Designing an antibody Fv against a bacterial DUF4258 domain-containing protein

Target sequence: MHQRKISADEIKEVLTEGEIIEEYPGDRPFQTRLLLGYTKKGRSLHTVVAVGPEAPMLWVITVYEPDPKEWEEGLKKRRKEQ

Starting Fv, with VH and VL each numbered sequentially: VH: EVQLVESGAEVKKPGSSVKVSCMASGGTFGNADFSWVRQAPGQGLEWMGGIYPRYRIKNYAQKFQGRVTITADASTSTVYMELSSLRSEDTAVYYCARAELFFNSYFNNNALEVWGQGTTVTVSS VL: QSALTQPASLSGSPGQSITISCSGSSSDDDDIIFYSWYQQHPGKAPKLIIYDDSKRPSGVSDRLSGSKSGTTASLTISGLQAEDEADYYCSSSDVSEPGVFGGGTKLTVL

Backbone model:
Amino acid sequence: MHQRKISADEIKEVLTEGEIIEEYPGDRPFQTRLLLGYTKKGRSLHTVVAVGPEAPMLWVITVYEPDPKEWEEGLKKRRKEQ
Amino acid sequence: EVQLVESGAEVKKPGSSVKVSCMASGGTFGNADFSWVRQAPGQGLEWMGGIYPRYRIKNYAQKFQGRVTITADASTSTVYMELSSLRSEDTAVYYCARAELFFNSYFNNNALEVWGQGTTVTVSS
Amino acid sequence: QSALTQPASLSGSPGQSITISCSGSSSDDDDIIFYSWYQQHPGKAPKLIIYDDSKRPSGVSDRLSGSKSGTTASLTISGLQAEDEADYYCSSSDVSEPGVFGGGTKLTVL
């Protein structure tokens, strides 16, 4: 799916209120997490963040609007691939 | 140290498909971001799409949506690009490229640091 | 889909400085939009020369410098040499929208 432009404000809203839905502790140089959040306008976003060893170090790797063809209702679990 | 080696040149007829491979070595495959960029003769660079294999995230340029499929195989450290319904305008060099994660800022920049040698695809009748 | 506008060609003499402009869309998102520059010699793959607007990868000459002001990114090459004759592409990206390339600038060193 081609995604619409996502603003810095929308990303900050997800970082503030987002829920951890996947964790990748083996990622390097830092572990990463997938967050699910909703913007103030109700837009559903996924954000991959790297988490530094010392709080509050976060880096945003990518952000996207999850495709319902790829994600189950609720957007927290991946659909079986086919 | 990171290297990308692409598959060999292809000659295809209009209406067929092509699948180009890009094998990565010398770096972490799973959390890297890979892109496919093409260049028609005498023309500029055109981003086609990309993949984050670890996160199973794929993005396609709108122009290629529906015709391009990008996949990855972590067991062989290989990324693939398949382009269907080929036309003469698809004649180009197809590059794979890998973005490094640069933790010099709080946002990833997606800069393409490592490039394959390019695969020439010629579409002719 | 936002286009990046570069001049189609530029030329300079050895030892001079030249600047290649890259004009994109303006945005309140300046802190998440980053520009990069690629150099391409004939028959070769592109090479990353500037990332994060102004940073050089290891092994890239300090004669090449990048900057951003407003919606315009700039690549400056000082002390122009014959080896600098190439095509130059700017690219912009952010964490939500993968790279967009400018149309390229052919640099000729006279």

Every structure and effect reported here came from computational prediction, not from measurement.

1. Our model estimated that VH Y55W + VL S96R left binding about the same, so the starting design remained the parent. VH Trp55 kept the packing against target Tyr24, Thr32 and Val48 and added Ile61, but gave up a hydrogen bond to Asp27. VL Arg96 reached target Ile11 while bringing its positive charge close to Lys5. Gains and losses may have cancelled.

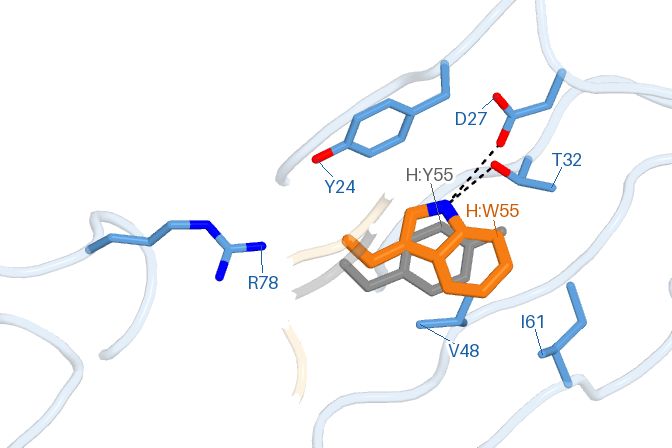
VH Y55W with target Tyr24, Asp27, Thr32, Val48 and Ile61, showing the old side chain in gray, the new one in orange and target residues in blue. Each close-up shows one of several predicted models, with close polar atoms joined by dashes; the description keeps to bonds found in a majority of the models.

2. For VH F103Y + Y106F, the predicted effect on binding was favorable, and this variant became the parent. Both mutations lay in CDR-H3. VH Tyr103 packed against target Pro29, Phe30, Ala50 and Trp59, just as phenylalanine had. VH Phe106 kept the main-chain hydrogen bond with target Val60 and newly packed against Leu15, Leu58 and Val60. Shedding a hydroxyl plausibly suited that nonpolar patch, although neither mutation was tested alone.

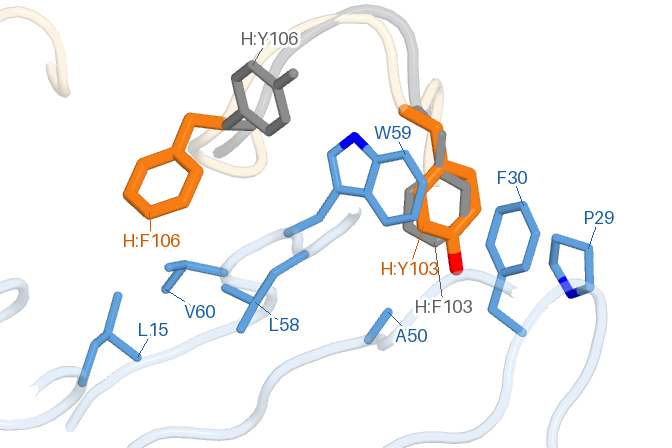
VH F103Y + Y106F with target Leu15, Pro29, Phe30, Ala50, Leu58, Trp59 and Val60.

3. Predicted affinity after VH Y52F + VL I32F was greatly reduced. In CDR-H2, VH Phe52 still touched target Ile61 but no longer Thr62. In CDR-L1, VL Phe32 met target Ala8 as isoleucine had, while VL Asp94 lost its salt bridge with target Lys5. These modest changes did not fully explain so large a drop.

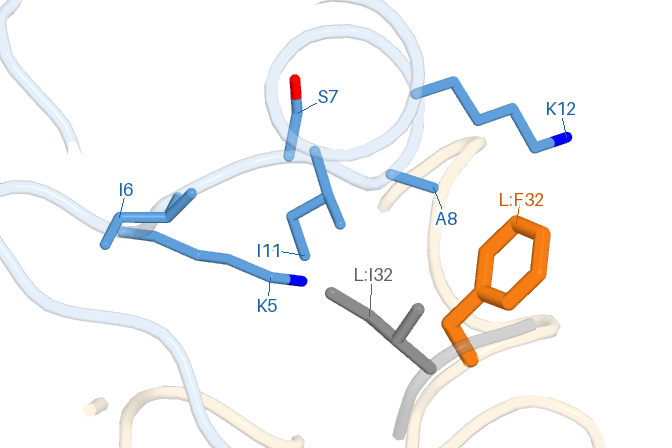
VL I32F with target Lys5, Ile6, Ser7, Ala8, Ile11 and Lys12.

4. Of the parent and the VH R54Y + F106W variant, the parent was predicted to bind far better. The variant could not be placed reliably on the target, so its contacts were unknown. It had removed the salt bridge from VH Arg54 to target Asp27 and put a bulkier ring where VH Phe106 met target Leu15, Leu58 and Val60. Either could have been responsible.

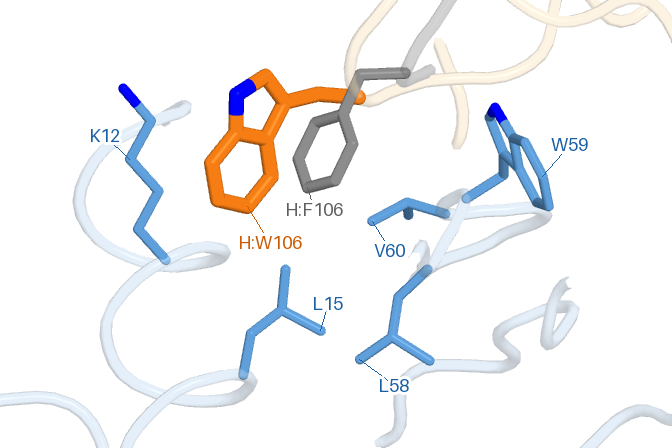
VH F106W with target Lys12, Leu15, Leu58, Trp59 and Val60.

5. VH Y55W + F107L weakened predicted binding. VH Trp55 made the same contacts as in trial 1. VH Phe107 had packed against target Ala8, Ile11 and Val60, bridging a helix and a strand, whereas leucine found no lasting contact. Since the tryptophan had been tolerated in another pairing, the smaller side chain at VH 107 was the likelier cause.

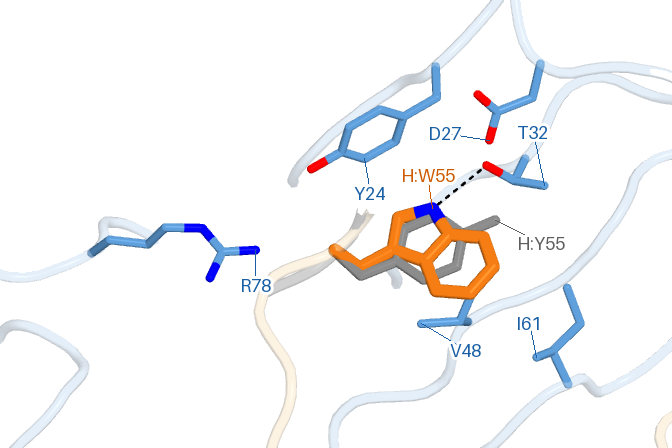
VH Y55W with target Tyr24, Asp27, Thr32, Val48, Ile61 and Arg78.

6. Our model estimated that VH Y55D + Y103N sharply diminished binding. The Fv shifted on the target. VH Asp55 left the site formed by target Tyr24, Thr32 and Val48, gaining a salt bridge with Arg78 and a hydrogen bond to Tyr64 but approaching the like-charged Glu22. VH Asn103 only grazed target Trp59. The new polar contacts apparently could not replace two well-packed rings.

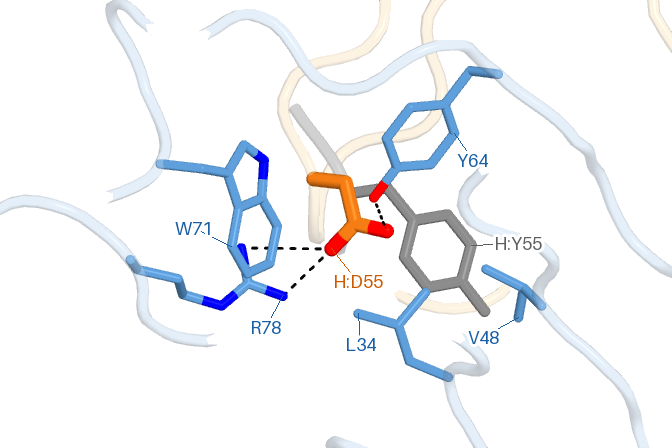
VH Y55D, with the old binder laid onto the new pose, near target Leu34, Val48, Tyr64, Trp71 and Arg78.

7. The computed effect of VH Y55F + Y103H was strongly unfavorable for binding. VH Phe55 packed against target Tyr24, Leu34 and Val48 but, lacking a hydroxyl, made no hydrogen bond to Asp27 or Thr32. VH His103 bonded to target Trp59 through its own backbone and lost the tyrosine's packing, while VH Phe102 took over contacts with target Pro29 and Ala50. Simply keeping rings at both positions was not enough.

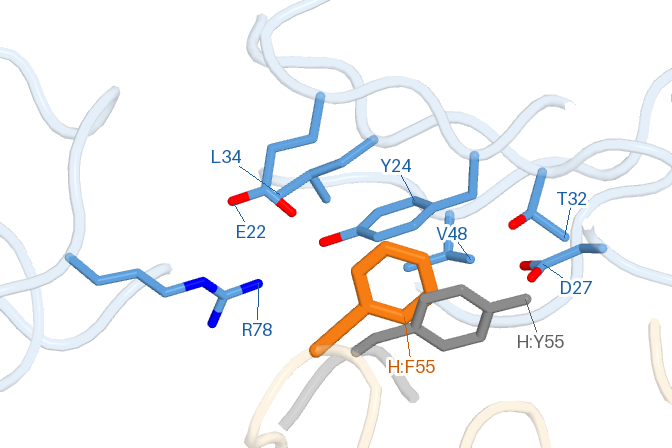
VH Y55F with target Tyr24, Asp27, Thr32, Leu34 and Val48.

8. Predicted affinity after VH N108V + VL I33T improved, and both mutations were carried into the new parent. VH Val108 gave up asparagine's hydrogen bond to the backbone of target Ile61, kept the main-chain bond with Val60, and packed against Trp59, Val60 and Ile61. A nonpolar, β-branched residue plausibly suited this hydrophobic strand. VL Ile33 had only brushed target Lys5 and threonine made no stable contact, so its share was unclear.

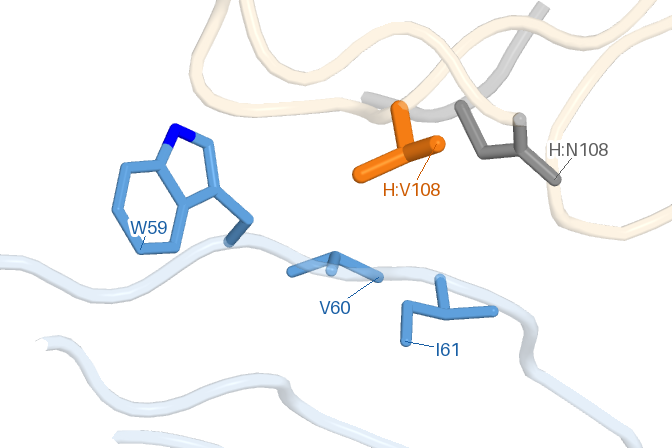
VH N108V with target Trp59, Val60 and Ile61.

9. Between the parent and the VH Y103D + F106D variant, the far better predicted binder was the parent. Neither aspartate held on to the target, the Fv moved, and VH Phe107 lost target Ala8 and Ile11. The two rings had covered a largely nonpolar surface including target Leu15, Phe30, Trp59 and Val60. Carboxylates are costly to strip of water and probably gained little there in return.

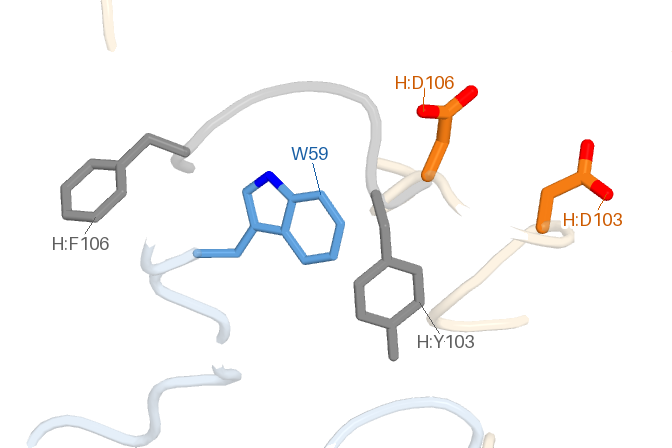
VH Y103D + F106D, with the old binder laid onto the new pose, near target Trp59.

10. VH F107L + VL D28Y was predicted to weaken binding. VH Leu107 retained only target Val60, losing Ala8, Ile11 and Lys12 on the helix. VL Tyr28 made no persistent contact where aspartate had formed a salt bridge with target Lys5. Both losses could have mattered, but the echo of trial 5 suggested that leucine lacked the reach of phenylalanine.

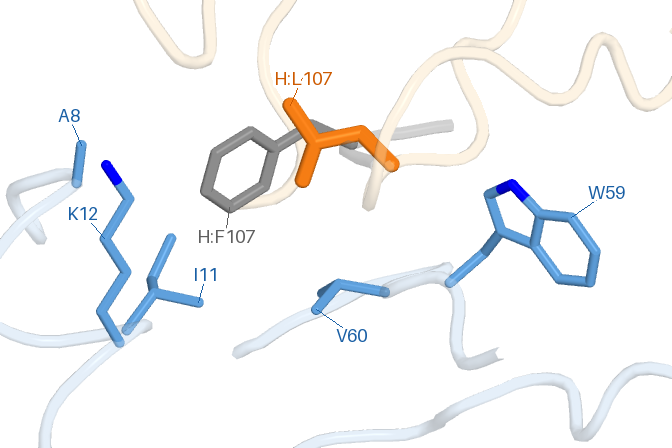
VH F107L with target Ala8, Ile11, Lys12, Trp59 and Val60.

11. Our model estimated that VH G30L + VL E97D boosted binding, making this variant the parent. Neither new side chain touched the target consistently, and VL Glu97's packing against target Lys5 disappeared. Elsewhere, VH Tyr52 gained target Val48, while VH Tyr55 packed against target Leu34 and traded its hydrogen bond to Asp27 for one to the Arg33 backbone. The benefit may have been indirect, as contacts at the mutated positions did not explain it.

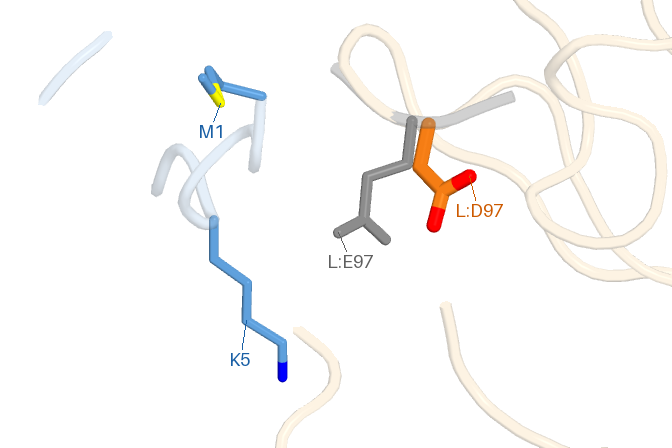
VL E97D with target Met1 and Lys5.

12. For VH Y103F + F107G, the predicted effect was highly unfavorable for binding. VH Phe103 kept target Phe30, Ala50 and Trp59, but lost Pro29 and the backbone hydrogen bond to Trp59. VH Gly107 abandoned the target helix and hardly reached Val60, and VH Phe106 lost target Leu15. Phenylalanine at VH 103 had packed well in the starting design, so removing the VH 107 side chain probably did most of the damage.

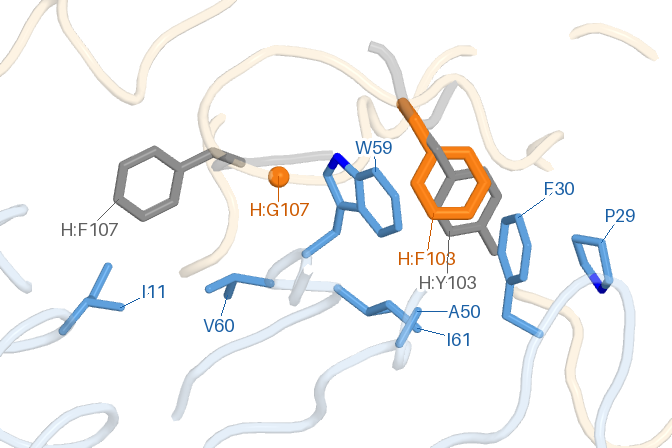
VH Y103F + F107G with target Ile11, Pro29, Phe30, Ala50, Trp59 and Val60.

13. Modelled affinity after VH Y55Q + VL D28E fell steeply. VH Gln55 kept only target Val48 and the bond from its own backbone to Arg78, losing the packing and hydrogen bonds around Tyr24, Thr32, Arg33 and Leu34. VL 28 had no regular contact in this parent or the variant. That pointed to VH 55, where a flexible amide seemed a poor substitute for a large polar ring.

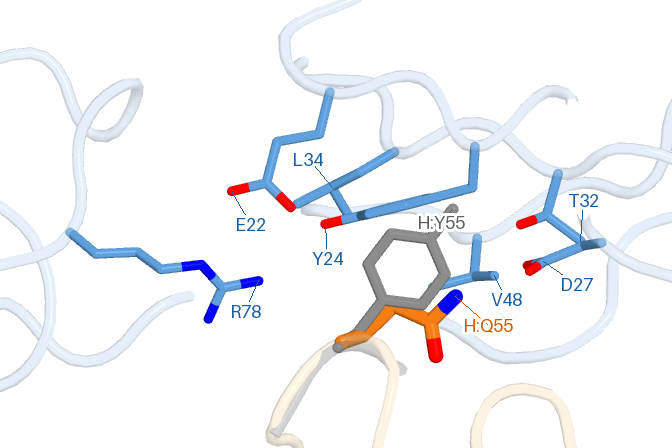
VH Y55Q with target Tyr24, Asp27, Thr32, Leu34, Val48 and Arg78.

14. Of the parent and the VH N31Y + VL S96T variant, the parent was expected to bind better. In CDR-H1, VH Tyr31 packed along target Gly26, Asp27 and Arg28, exchanging asparagine's hydrogen bond to the Arg28 backbone for one to Gly26. In CDR-L3, VL Thr96 kept target Ile6 but lost the bond to Gln3. VH Tyr52 also lost target Val48 and Ile61, so extra contact at the loop may have come at the expense of the strands.

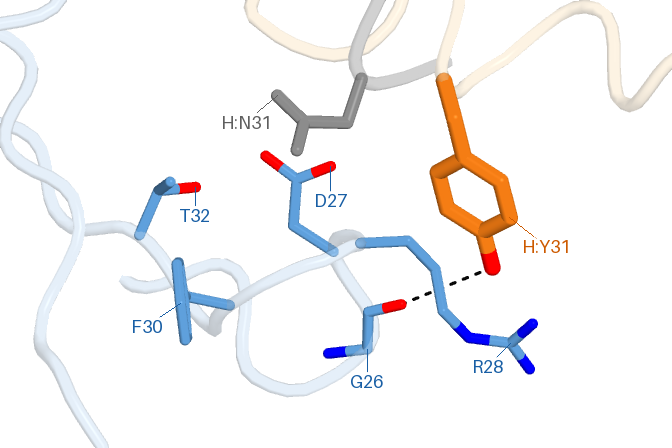
VH N31Y with target Gly26, Asp27, Arg28, Phe30 and Thr32.

15. VH F106M + VL S27L left predicted binding essentially unchanged, and the parent was retained. VH Met106 kept target Lys12 and the main-chain bond with Val60, but no longer packed against Leu15 or Val60. VL 27 skimmed target Lys5 before and after. The result suggested that VH 106 could do without a ring if it stayed nonpolar and kept its backbone pairing.

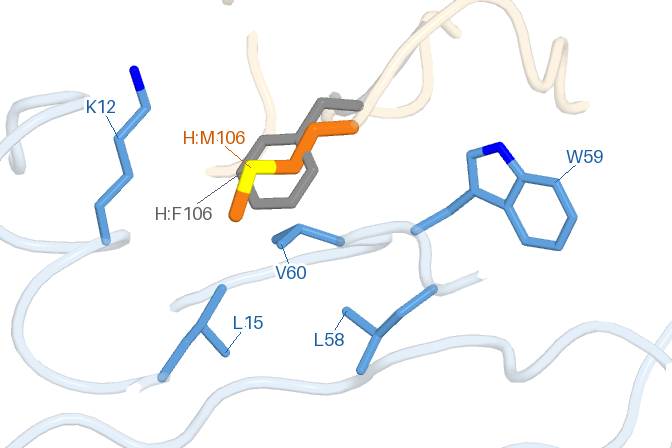
VH F106M with target Lys12, Leu15, Leu58, Trp59 and Val60.

16. Our model estimated that VH T28L + VL S96A greatly diminished binding. VH Leu28 packed against target Arg28, which threonine had scarcely met, and VL Ala96 preserved serine's contacts with target Gln3 and Ile6. VH Tyr52 lost target Val48, and VH Tyr55 its bond to the target Arg33 backbone. The contacts offered no clear reason for a loss of this size.

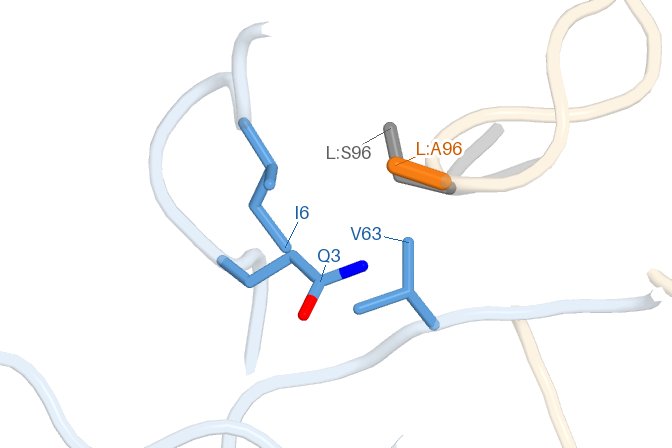
VL S96A with target Gln3, Ile6 and Val63.

17. The computed effect of VH I57Y + VL S96M was unfavorable for binding. VH Tyr57 packed against target Tyr64, as isoleucine had, so its larger ring added no partner. VL Met96 spread over target Gln3, Ile6 and Val63 but lost the backbone hydrogen bond to Gln3. That loss may have contributed, although the alanine variant had kept the bond and still fared badly.

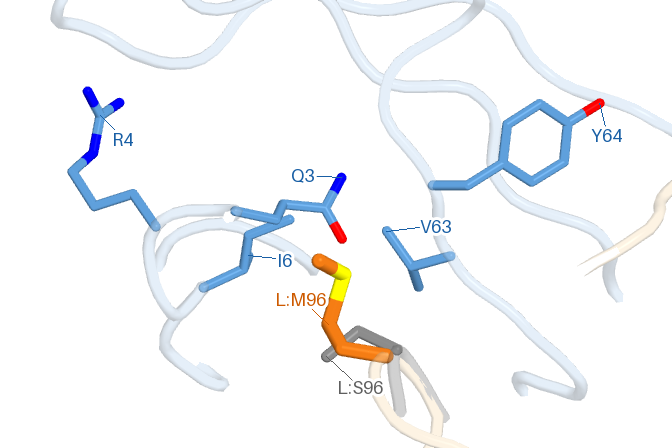
VL S96M with target Gln3, Arg4, Ile6, Val63 and Tyr64.

18. Predicted affinity after VH R54Y + VL S96V was reduced. VH Tyr54 packed against target Tyr24 and Asp27 and bonded to the Gly26 backbone, but could not replace arginine's salt bridge with Asp27. VL Val96 kept target Ile6 and lost Gln3. Both trials containing VH R54Y had now fallen short, consistent with a preference for positive charge there, though neither isolated it.

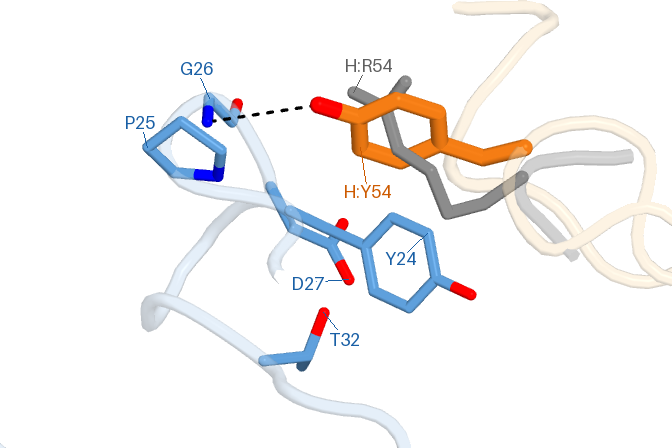
VH R54Y with target Tyr24, Pro25, Gly26, Asp27 and Thr32.

The best design overall was the parent from trial 11, carrying VH G30L + F103Y + Y106F + N108V and VL I33T + E97D. It was predicted to bind far better than the starting Fv, with a confidently modelled interface.

Final sequence: VH: EVQLVESGAEVKKPGSSVKVSCMASGGTFLNADFSWVRQAPGQGLEWMGGIYPRYRIKNYAQKFQGRVTITADASTSTVYMELSSLRSEDTAVYYCARAELFYNSFFVNNALEVWGQGTTVTVSS VL: QSALTQPASLSGSPGQSITISCSGSSSDDDDITFYSWYQQHPGKAPKLIIYDDSKRPSGVSDRLSGSKSGTTASLTISGLQAEDEADYYCSSSDVSDPGVFGGGTKLTVL

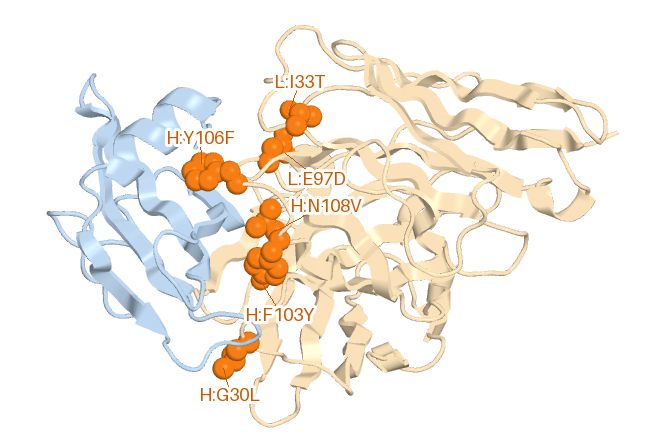
The whole final complex, with the target in pale blue, the binder in pale orange and side chains that differ from the start as orange spheres.

The predictions favored a binder that paired its backbone with the target strand running from Trp59 to Val63 and covered the surrounding nonpolar surface. VH Phe106 and Val108 made main-chain bonds with target Val60, and VL Val95 with target Val63. The preferred side chains were tyrosine or phenylalanine at VH 103 against target Pro29, Phe30, Ala50 and Trp59, phenylalanine or methionine at VH 106, phenylalanine at VH 107 against the target helix, and valine at VH 108.

In CDR-H2, the predictions favored a large ring able to hydrogen bond at VH 55, tyrosine or perhaps tryptophan, beside target Tyr24 and Thr32. They also supported keeping VH Arg54 opposite target Asp27, VH Tyr52 on target Ile61 and Thr62, VH Asn31 at the target Arg28 backbone, and VL Ser96, whose replacements never appeared in an improved variant.

Because mutations always came in pairs, these preferences remained inferences. The predictions argued most consistently against smaller polar or acidic residues at VH 55 and 103, aspartate at VH 106, and any shrinking of VH Phe107.